# A nanobody against the N-terminal domain of an ATP synthase delta/epsilon subunit

## Two sequences and a site

Our target is the N-terminal domain of an ATP synthase F1 delta/epsilon subunit from the Patescibacteria group, possibly shown as only one domain of the full protein. In bacteria, this subunit belongs to the rotating central stalk of the enzyme.

Target sequence: MLTCTITSAKETQEYKNIQSVTVPGISGAIQILSGHAEMFNLLNSGKVILEYTNKNKEEKEINNAQCYIANDKVTIIV

The binder is a nanobody, a single antibody domain that reaches its target mainly through three loops, CDR1, CDR2 and CDR3.

Starting nanobody: QVQLQESGGGLVQAGGSLRLSCAASAAISSFPLMGWYRQAPGKERAAAAAAIGDDRTEAADSVKGRFTISRDNAKNTVYLQMNSLKPEDTAVYYCAAFDGSGGFYTYWGQGTQVTVSS

Modelled complex:
């Protein structure tokens, strides 16, 4: 189970009970599941897809951003 | 609390160069990810370049080959070398530092204006 945080200079939004996060990596989409190793990425502009453990999905549109993954947490810095 | 202070912005002709500096109040070796973001008039802020650890850098496609980020750990300063500037590079440029320990905090500078005239 993942937590995803989308943070900017003005605000931070936290999303809990996440089964997967898909991000628009430079070399293509990256799907992040529980147990993912520590990783840093620059993201393209595009959509972040949040799949919840209840199978609902949300899409969040982002510009070029930075992404950090560790300890079942995905942090997207916009 | 870490403070970041940008400098080096200004007015420059298209095709020209500028170097931005970001001085940190703490050792930048403690930040695994530092970067430069920019916000053009009427647009949302977007990442332009990132320094990952000591040796890896990445740049957004729109500035790749023109912008180079670098670190000077001894001076606690991150630089953005901007070459071949275009009017579309006109923006406020912000330095950011990500502290991956503890609470995953991001620190932001106040910004420096870059204006590229045609």
């Amino acid at each position: 189970m993942l937590t995803c945080t989308i943070t900017s200079a003005k605000e931070t939004q936290e999303y809990k009970n996440i089964q997967s996060v898909t991000v628009p990596g430079i070399s293509g989409a990256i799907q992040i599941l529980s147990g993912h190793a520590e990783m840093f990425n620059l993201l393209n502009s595009g959509k972040v897809i949040l799949e919840y453990t209840n199978k609902n999905k949300e899409e969040k549109e982002i510009n070029n951003a930075q992404c950090y993954i560790a300890n079942d947490k995905v942090t997207i810095i916009v | 609390q870490v403070q970041l202070q940008e400098s080096g912005g200004g007015l420059v002709q298209a095709g020209g160069s500028l170097r931005l500096s970001c001085a940190a109040s703490a050792a930048i070796s403690s930040f695994p990810l530092m970067g430069w973001y920019r916000q053009a008039p009427g647009k949302e802020r977007a990442a332009a370049a990132a320094a990952i650890g000591d040796d890896r850098t990445e740049a957004a496609d729109s500035v790749k080959g023109r912008f180079t980020i670098s670190r000077d750990n001894a001076k606690n300063t991150v630089y953005l070398q901007m070459n071949s500037l275009k009017p579309e590079d006109t923006a406020v440029y912000y330095c950011a530092a990500f502290d991956g320990s503890g609470g995953f905090y991001t620190y932001w500078g106040q910004g420096t204006q870059v204006t590229v005239s045609s």

Residues are numbered straight along each chain, so these are not standard antibody numbers. Every structure and every verdict here is a model's prediction; nothing has been tested at the bench.

Now the site. On the target, strands present F40, N41 and L42 on one side and N64, A65, Q66, Y68, T75 and I77 on the other, with loop residues such as E38, N44 and N63 around them. So we have greasy and aromatic surface, amides in its midst, and an acid at the edge.

In the starting model, the binder's P32, L33 and I52 sit against target F40. F98, F104 and T106 of CDR3 cover Y68 and I77. The framework helps too: A47 pairs backbone to backbone with N64, and Y37 bonds to Q66.

Each design below changes the best one so far, which I'll call the working design.

## CDR1 and the tip of CDR3

We begin in CDR1, with L to I at position 33. If this mutation is engineered into the binder, the target is predicted to find it a looser partner, so the starting nanobody remains the working design. L33 packs against target F40 and Q66; I33 has no reliably modelled position. Both side chains are greasy, so the trouble may be isoleucine's different shape, though the contacts can't settle it.

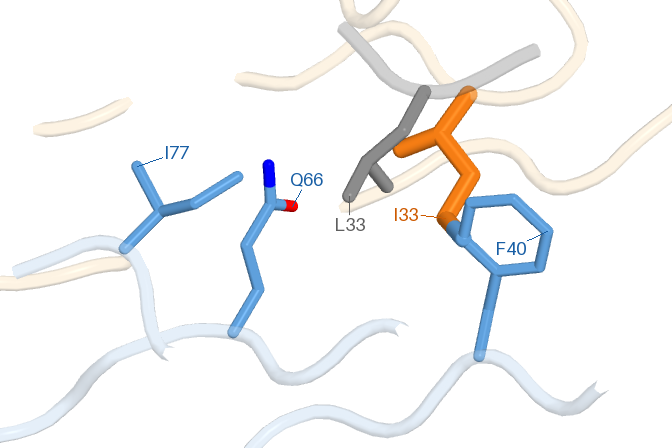
L33I in the binder, with the old side chain gray, the new one orange, and target residues F40, Q66 and I77 blue. Only one of the repeated predictions is pictured each time, with dashes for its possible hydrogen bonds; the text counts only contacts that most of the models share.

The next design makes two mutations: G to S at position 35 in CDR1 and G to R at position 100 in CDR3. As a result of the pair, predicted affinity increases, and this becomes the working design. G35 only grazes target Q66, while S35 hydrogen-bonds to it. G100 has no lasting contact; R100 forms a salt bridge with target E38 and lies against Y68. Opposite charges plausibly help here, but the two mutations arrive together, so we can't divide the credit.

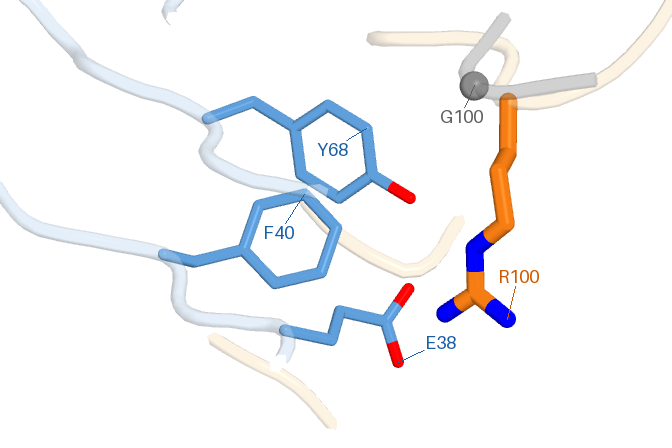
G100R in the binder, near target residues E38, F40 and Y68.

Position 35 again, now S to H. On the matter of this mutation, predicted binding suffers, and the serine stays. S35 had its hydrogen bond to target Q66, whereas H35 can't be placed with confidence. Histidine is also polar, so polarity alone doesn't seem to be enough; its larger ring may be hard to fit.

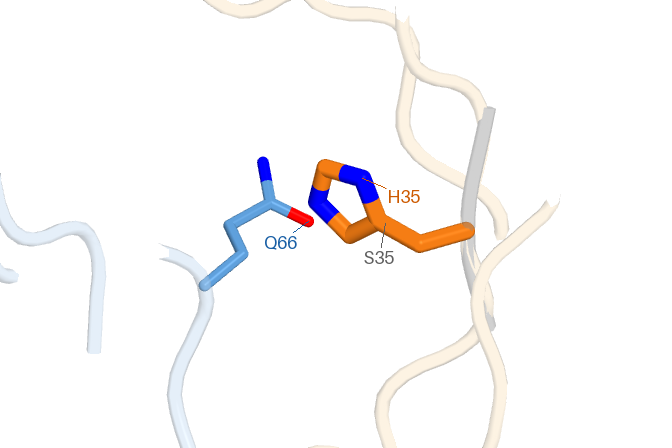
S35H in the binder, laid onto the earlier design's pose beside target Q66.

Now two aromatics together: S to Y at position 35 and F to W at position 98 in CDR3. The pair weakens predicted binding, and the working design is unchanged. Y35 keeps the bond to target Q66 and adds contact with L42. W98 still covers F40 and Y68 but exchanges I77 for Q66. Meanwhile the whole pose shifts: L33 leaves F40, and Y37 loses its bond to the backbone of I77. Perhaps the added bulk forces that shift, but nothing here tells us which mutation is responsible.

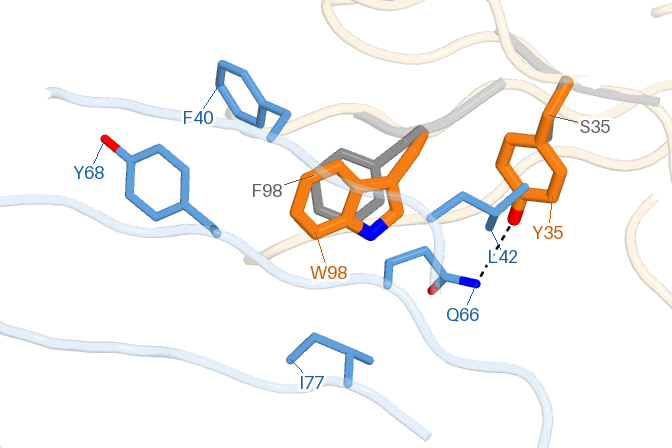
S35Y and F98W in the binder, with the old binder laid onto the new pose near target residues F40, L42, Q66, Y68 and I77.

## CDR3 over I77, CDR2 over F40

Further along CDR3 we have T to I at position 106. If this mutation goes ahead, the working design is expected to be outperformed as a binder of the target, so I106 is carried forward. T106 made only glancing contact with target Q66 and I77. I106 packs properly on I77, and neighboring F104 now reaches I77 as well. One greasy side chain against another is a sensible explanation, and this mutation stands alone, so the predicted gain is its own.

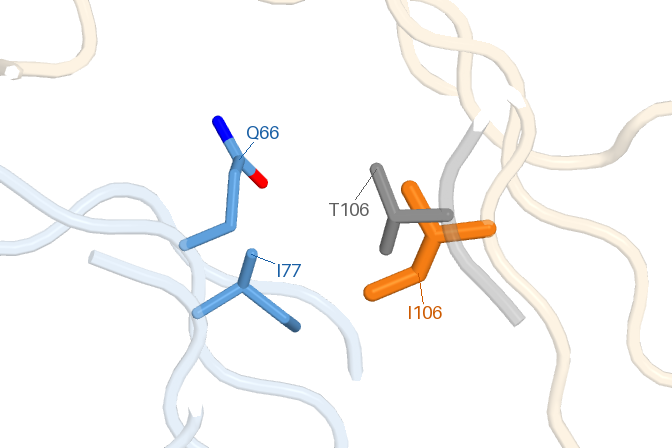
T106I in the binder, near target residues Q66 and I77.

Over to CDR2, and I to F at position 52. With this mutation engineered in, the target is predicted to find the binder an essentially unchanged partner, and I52 stays. I52 packs on target F40; F52 does the same and also touches N41. The extra contact brings no clear predicted benefit, perhaps because F40 was already covered by a greasy side chain.

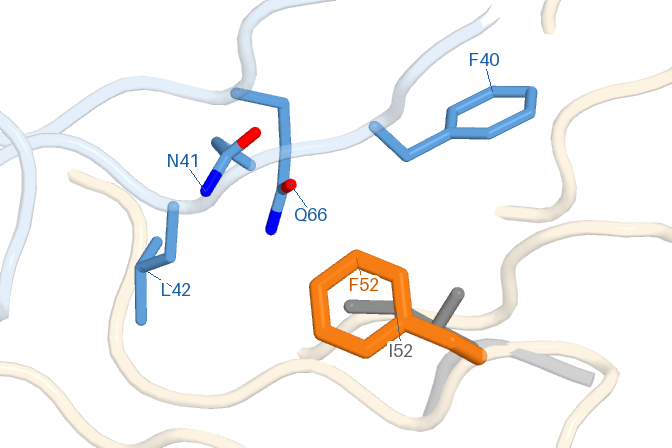
I52F in the binder, near target residues F40, N41, L42 and Q66.

Back in CDR3, the mutation is F to P at position 104. As a result, predicted affinity roughly holds, and the working design keeps F104. The phenylalanine touches target Y68, T75 and I77, while P104 keeps only Y68. Since so much contact can go at so little predicted cost, F104 may contribute less than its size suggests.

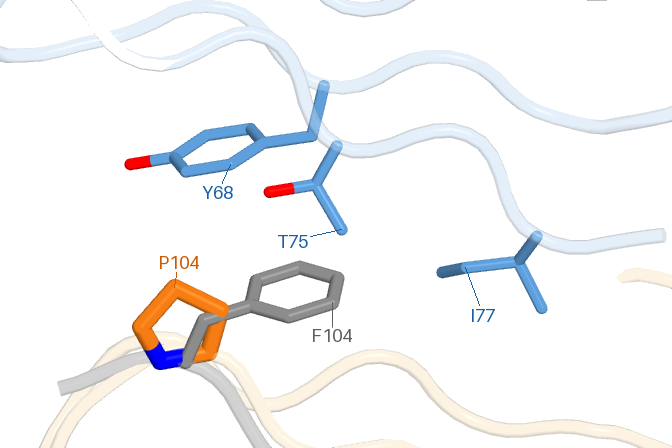
F104P in the binder, near target residues Y68, T75 and I77.

In CDR2 again, R to Y at position 56. On the matter of this mutation, predicted binding is more or less unaffected, and R56 stays. The R56 side chain bonds to the backbone of target F40, and Y56 makes no lasting contact at all. That bond looks dispensable in this setting, at least to the model.

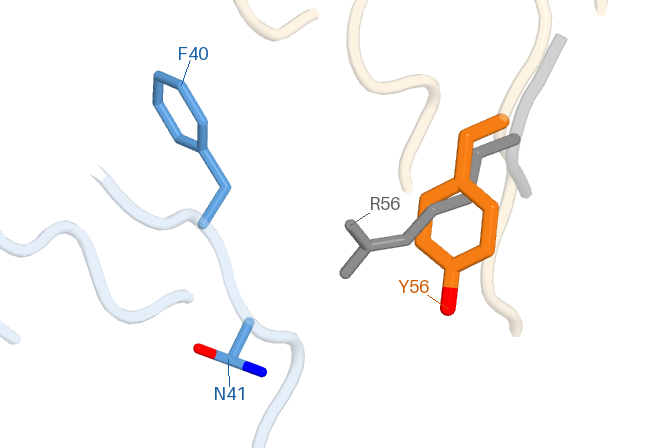
R56Y in the binder, near target residues F40 and N41.

## The surface around F40

Two mutations now face F40 together: L to A at position 33 and I to F at position 52. The pair improves predicted binding by a large margin, and both are carried forward. A33 still packs on target F40 but gives up Q66. F52 covers F40 and N41, just as it did alone. Around them, F104 gains F40, and D61 gains contact with N44, including a bond from its backbone.

F52 alone made little difference, so the gain seems to need A33, either in its own right or as a partner. The smaller alanine may leave more room around F40, but it hasn't been tried alone.

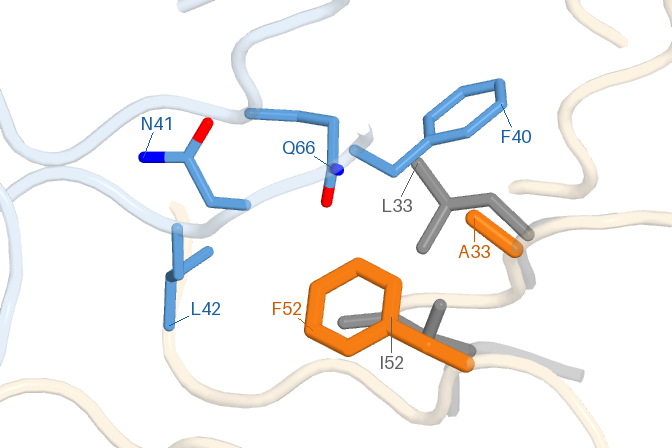
L33A and I52F in the binder, near target residues F40, N41, L42 and Q66.

The same loop now takes two glycines: A to G at position 33 and S to G at position 35. If these mutations go ahead, the working design is expected to remain much the better binder of the target, so A33 and S35 stay. G33 loses its lasting contact with F40, and G35 merely brushes Q66 where S35 had bonded. Glycine has no side chain to offer either residue, which may explain the drop, though the two losses can't be separated.

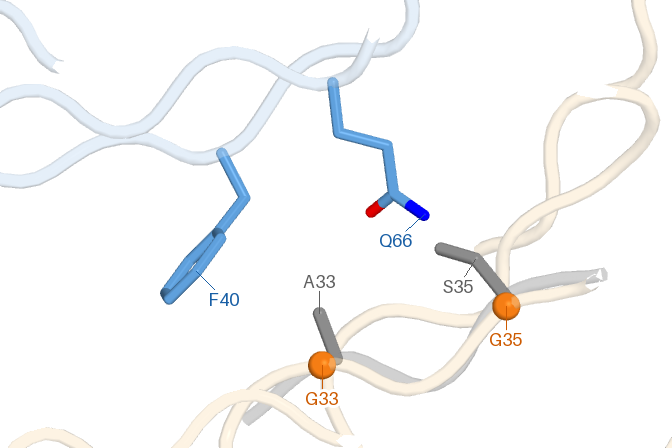
A33G and S35G in the binder, near target residues F40 and Q66.

Next, S to I at position 35 with E to D at position 58 in CDR2. With both engineered in, the target is predicted to find the binder a far looser partner, and neither is kept. S35 bonds to target Q66; the E58 side chain bonds to the backbone of L42 and packs on L42 and I26. Neither replacement has a trustworthy position in the model. Isoleucine can't replace serine's hydrogen bond, and aspartate is shorter than glutamate, so either change could hurt.

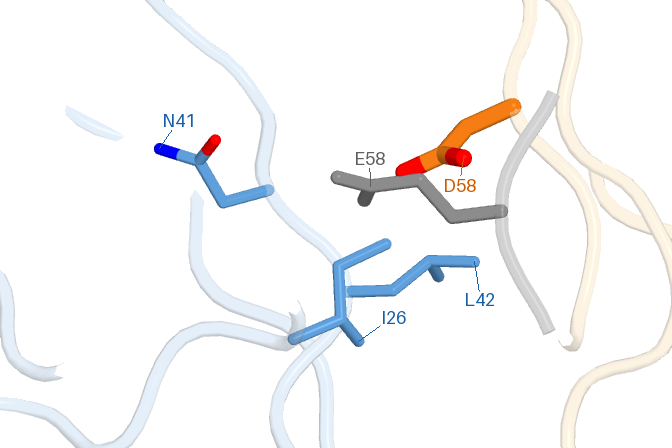
E58D in the binder, near target residues I26, N41 and L42.

Position 35 changes once more, S to R, along with F to L at position 104. As a result, predicted affinity decreases sharply, and the working design stands. S35 had its bond to Q66, and F104 its packing on F40, Y68 and I77. Neither new side chain is placed with confidence, so the contacts don't tell us why. Arginine's size and charge next to Q66 are one suspicion.

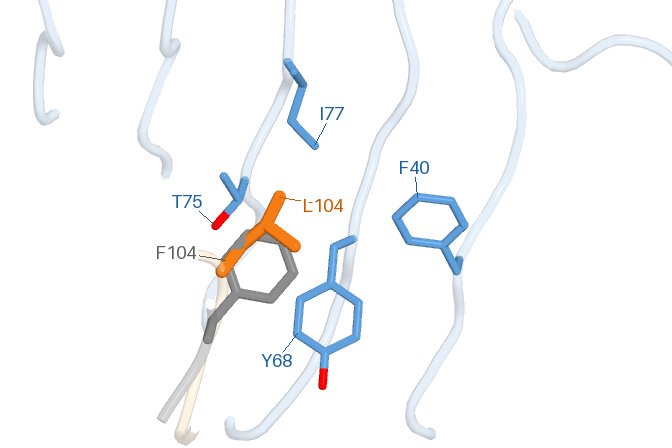
F104L in the binder, near target residues F40, Y68, T75 and I77.

## CDR3 across Y68, I77 and E38

The following design combines R to Y at position 56 with I to W at position 106. On the matter of this pair, predicted binding suffers badly, and both original residues stay. Y56 again makes no lasting contact, losing the bond to the backbone of F40. W106 packs on I77 and adds Q66, yet D61 drops its hydrogen bonds to N44 and E58 leaves I26. Y56 alone cost little in an earlier background, so the bulky tryptophan is the likelier problem, but that remains an inference.

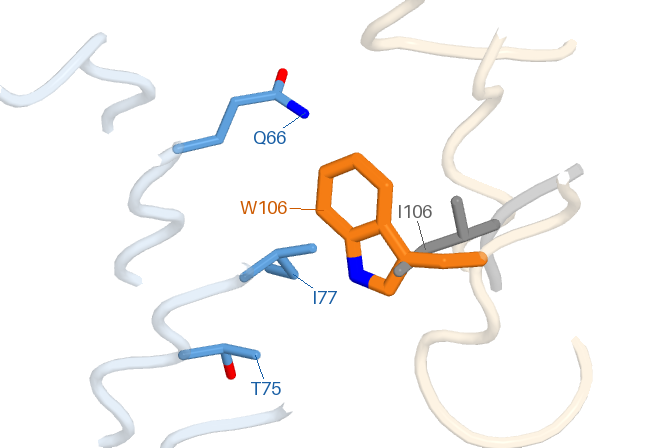
I106W in the binder, near target residues Q66, T75 and I77.

At position 98, we try F to L. This mutation has little or no predicted effect on binding, and F98 stays. The phenylalanine packs on target F40, Q66 and I77, and L98 keeps only F40. Y37 now bonds to Q66 and packs on it, which may compensate.

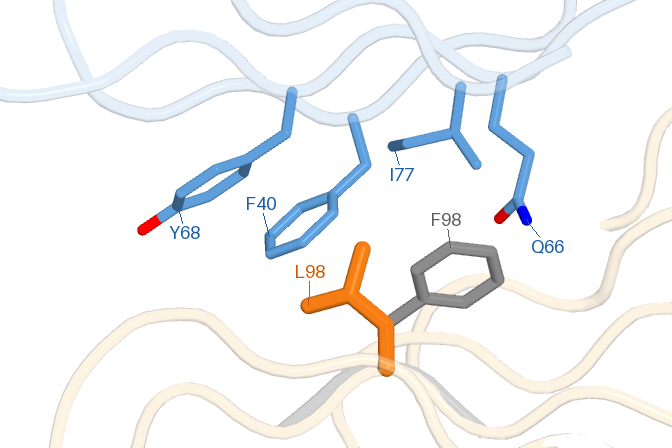
F98L in the binder, near target residues F40, Q66, Y68 and I77.

Now R to E at position 100, with F to V at position 104. If these go ahead, the working design is expected to remain the better binder of the target, so R100 and F104 stay. E100 still lies on Y68, but it replaces the salt bridge to E38 with a like charge close by. V104 keeps Y68 and loses F40 and I77. Repulsion between the two acids is a reasonable explanation, though V104 may share the blame.

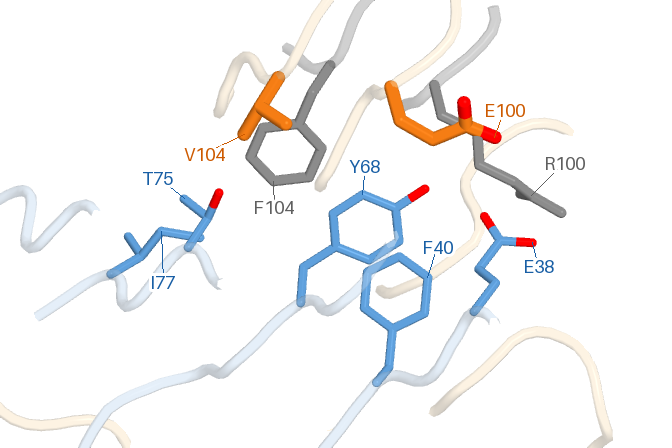
R100E and F104V in the binder, near target residues E38, F40, Y68, T75 and I77.

Position 104 by itself, F to G. With this mutation engineered in, the target is predicted to find the binder a nearly unchanged partner, and the working design keeps F104. The whole side chain goes, and with it the packing on F40, Y68 and I77. F98 picks up Y68 and Y37 bonds to Q66, which may cover the loss.

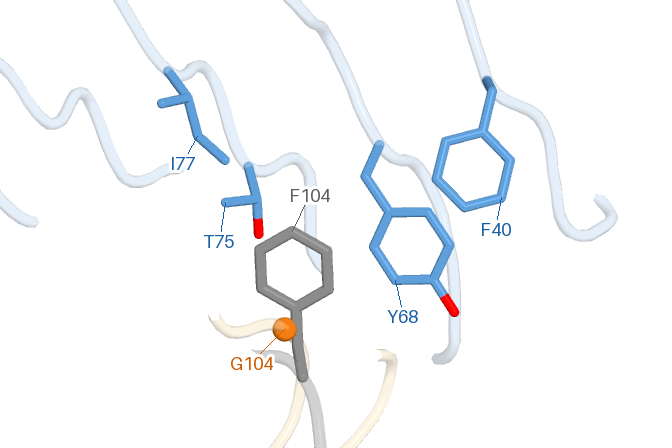
F104G in the binder, near target residues F40, Y68, T75 and I77.

Another pair: S to D at position 35 and R to Y at position 100. As a result, predicted affinity falls steeply, and neither is adopted. D35 keeps the bond to Q66. Y100 still packs on E38 and Y68, but without a positive charge it has no salt bridge. That loss may matter, although the new acid at position 35 could be harmful too.

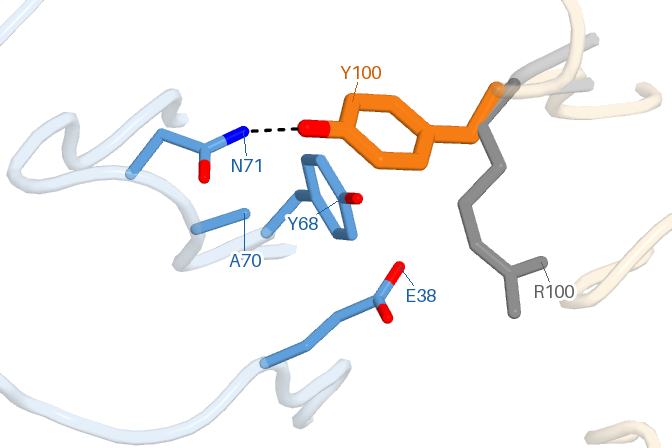
R100Y in the binder, near target residues E38, Y68, A70 and N71.

The next design has P to F at position 32 and I to R at position 106. On the matter of this pair, predicted binding suffers heavily, and the working design is unchanged. F32 keeps F40 and adds Y68, while R100 loses its packing on Y68. R106 still touches I77, but a charged group is a poor match for that greasy side chain, which may be part of the answer.

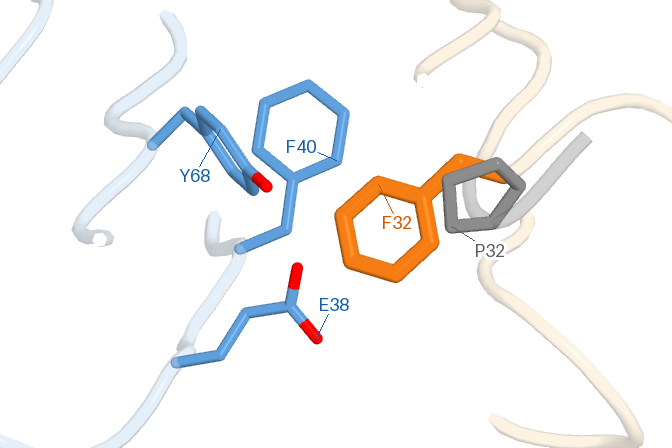
P32F in the binder, near target residues E38, F40 and Y68.

## The design that stands

That leaves the design with A33, S35, F52, R100 and I106 as the best overall, predicted to bind far better than the starting nanobody.

Final nanobody: QVQLQESGGGLVQAGGSLRLSCAASAAISSFPAMSWYRQAPGKERAAAAAAFGDDRTEAADSVKGRFTISRDNAKNTVYLQMNSLKPEDTAVYYCAAFDRSGGFYIYWGQGTQVTVSS

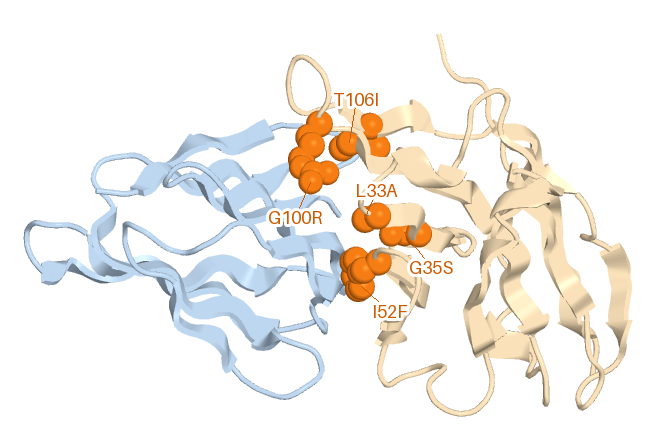
The whole final complex, with the target pale blue, the binder pale orange, and the side chains that differ from the start shown as orange spheres.

## What this target wants from a binder

The predictions favor a greasy surface over F40, with a small A33 beside a broad F52. Glycine at 33 loses the contact, and isoleucine did worse than the original leucine. The large gain belongs to A33 and F52 together.

Opposite Q66, they favor a small side chain that can hydrogen-bond: S35. None of the six replacements did better, but only histidine was tested alone, so the case against the others is weaker.

Near E38, they favor a positive charge. R100 arrived in a winning pair, and both designs that removed it did worse, each with a second mutation present.

Against I77, the clearest single lesson is I106, a mid-sized greasy residue that beat threonine on its own. Tryptophan and arginine there appeared only in losing pairs, so avoid them with some caution.

E58 and the framework contacts are worth keeping, though E58 was tested only once, in a pair. Positions 56, 98 and 104 look more forgiving: R56Y, F98L, F104P and F104G each changed little alone. If something must vary, the predictions favor starting there, one mutation at a time.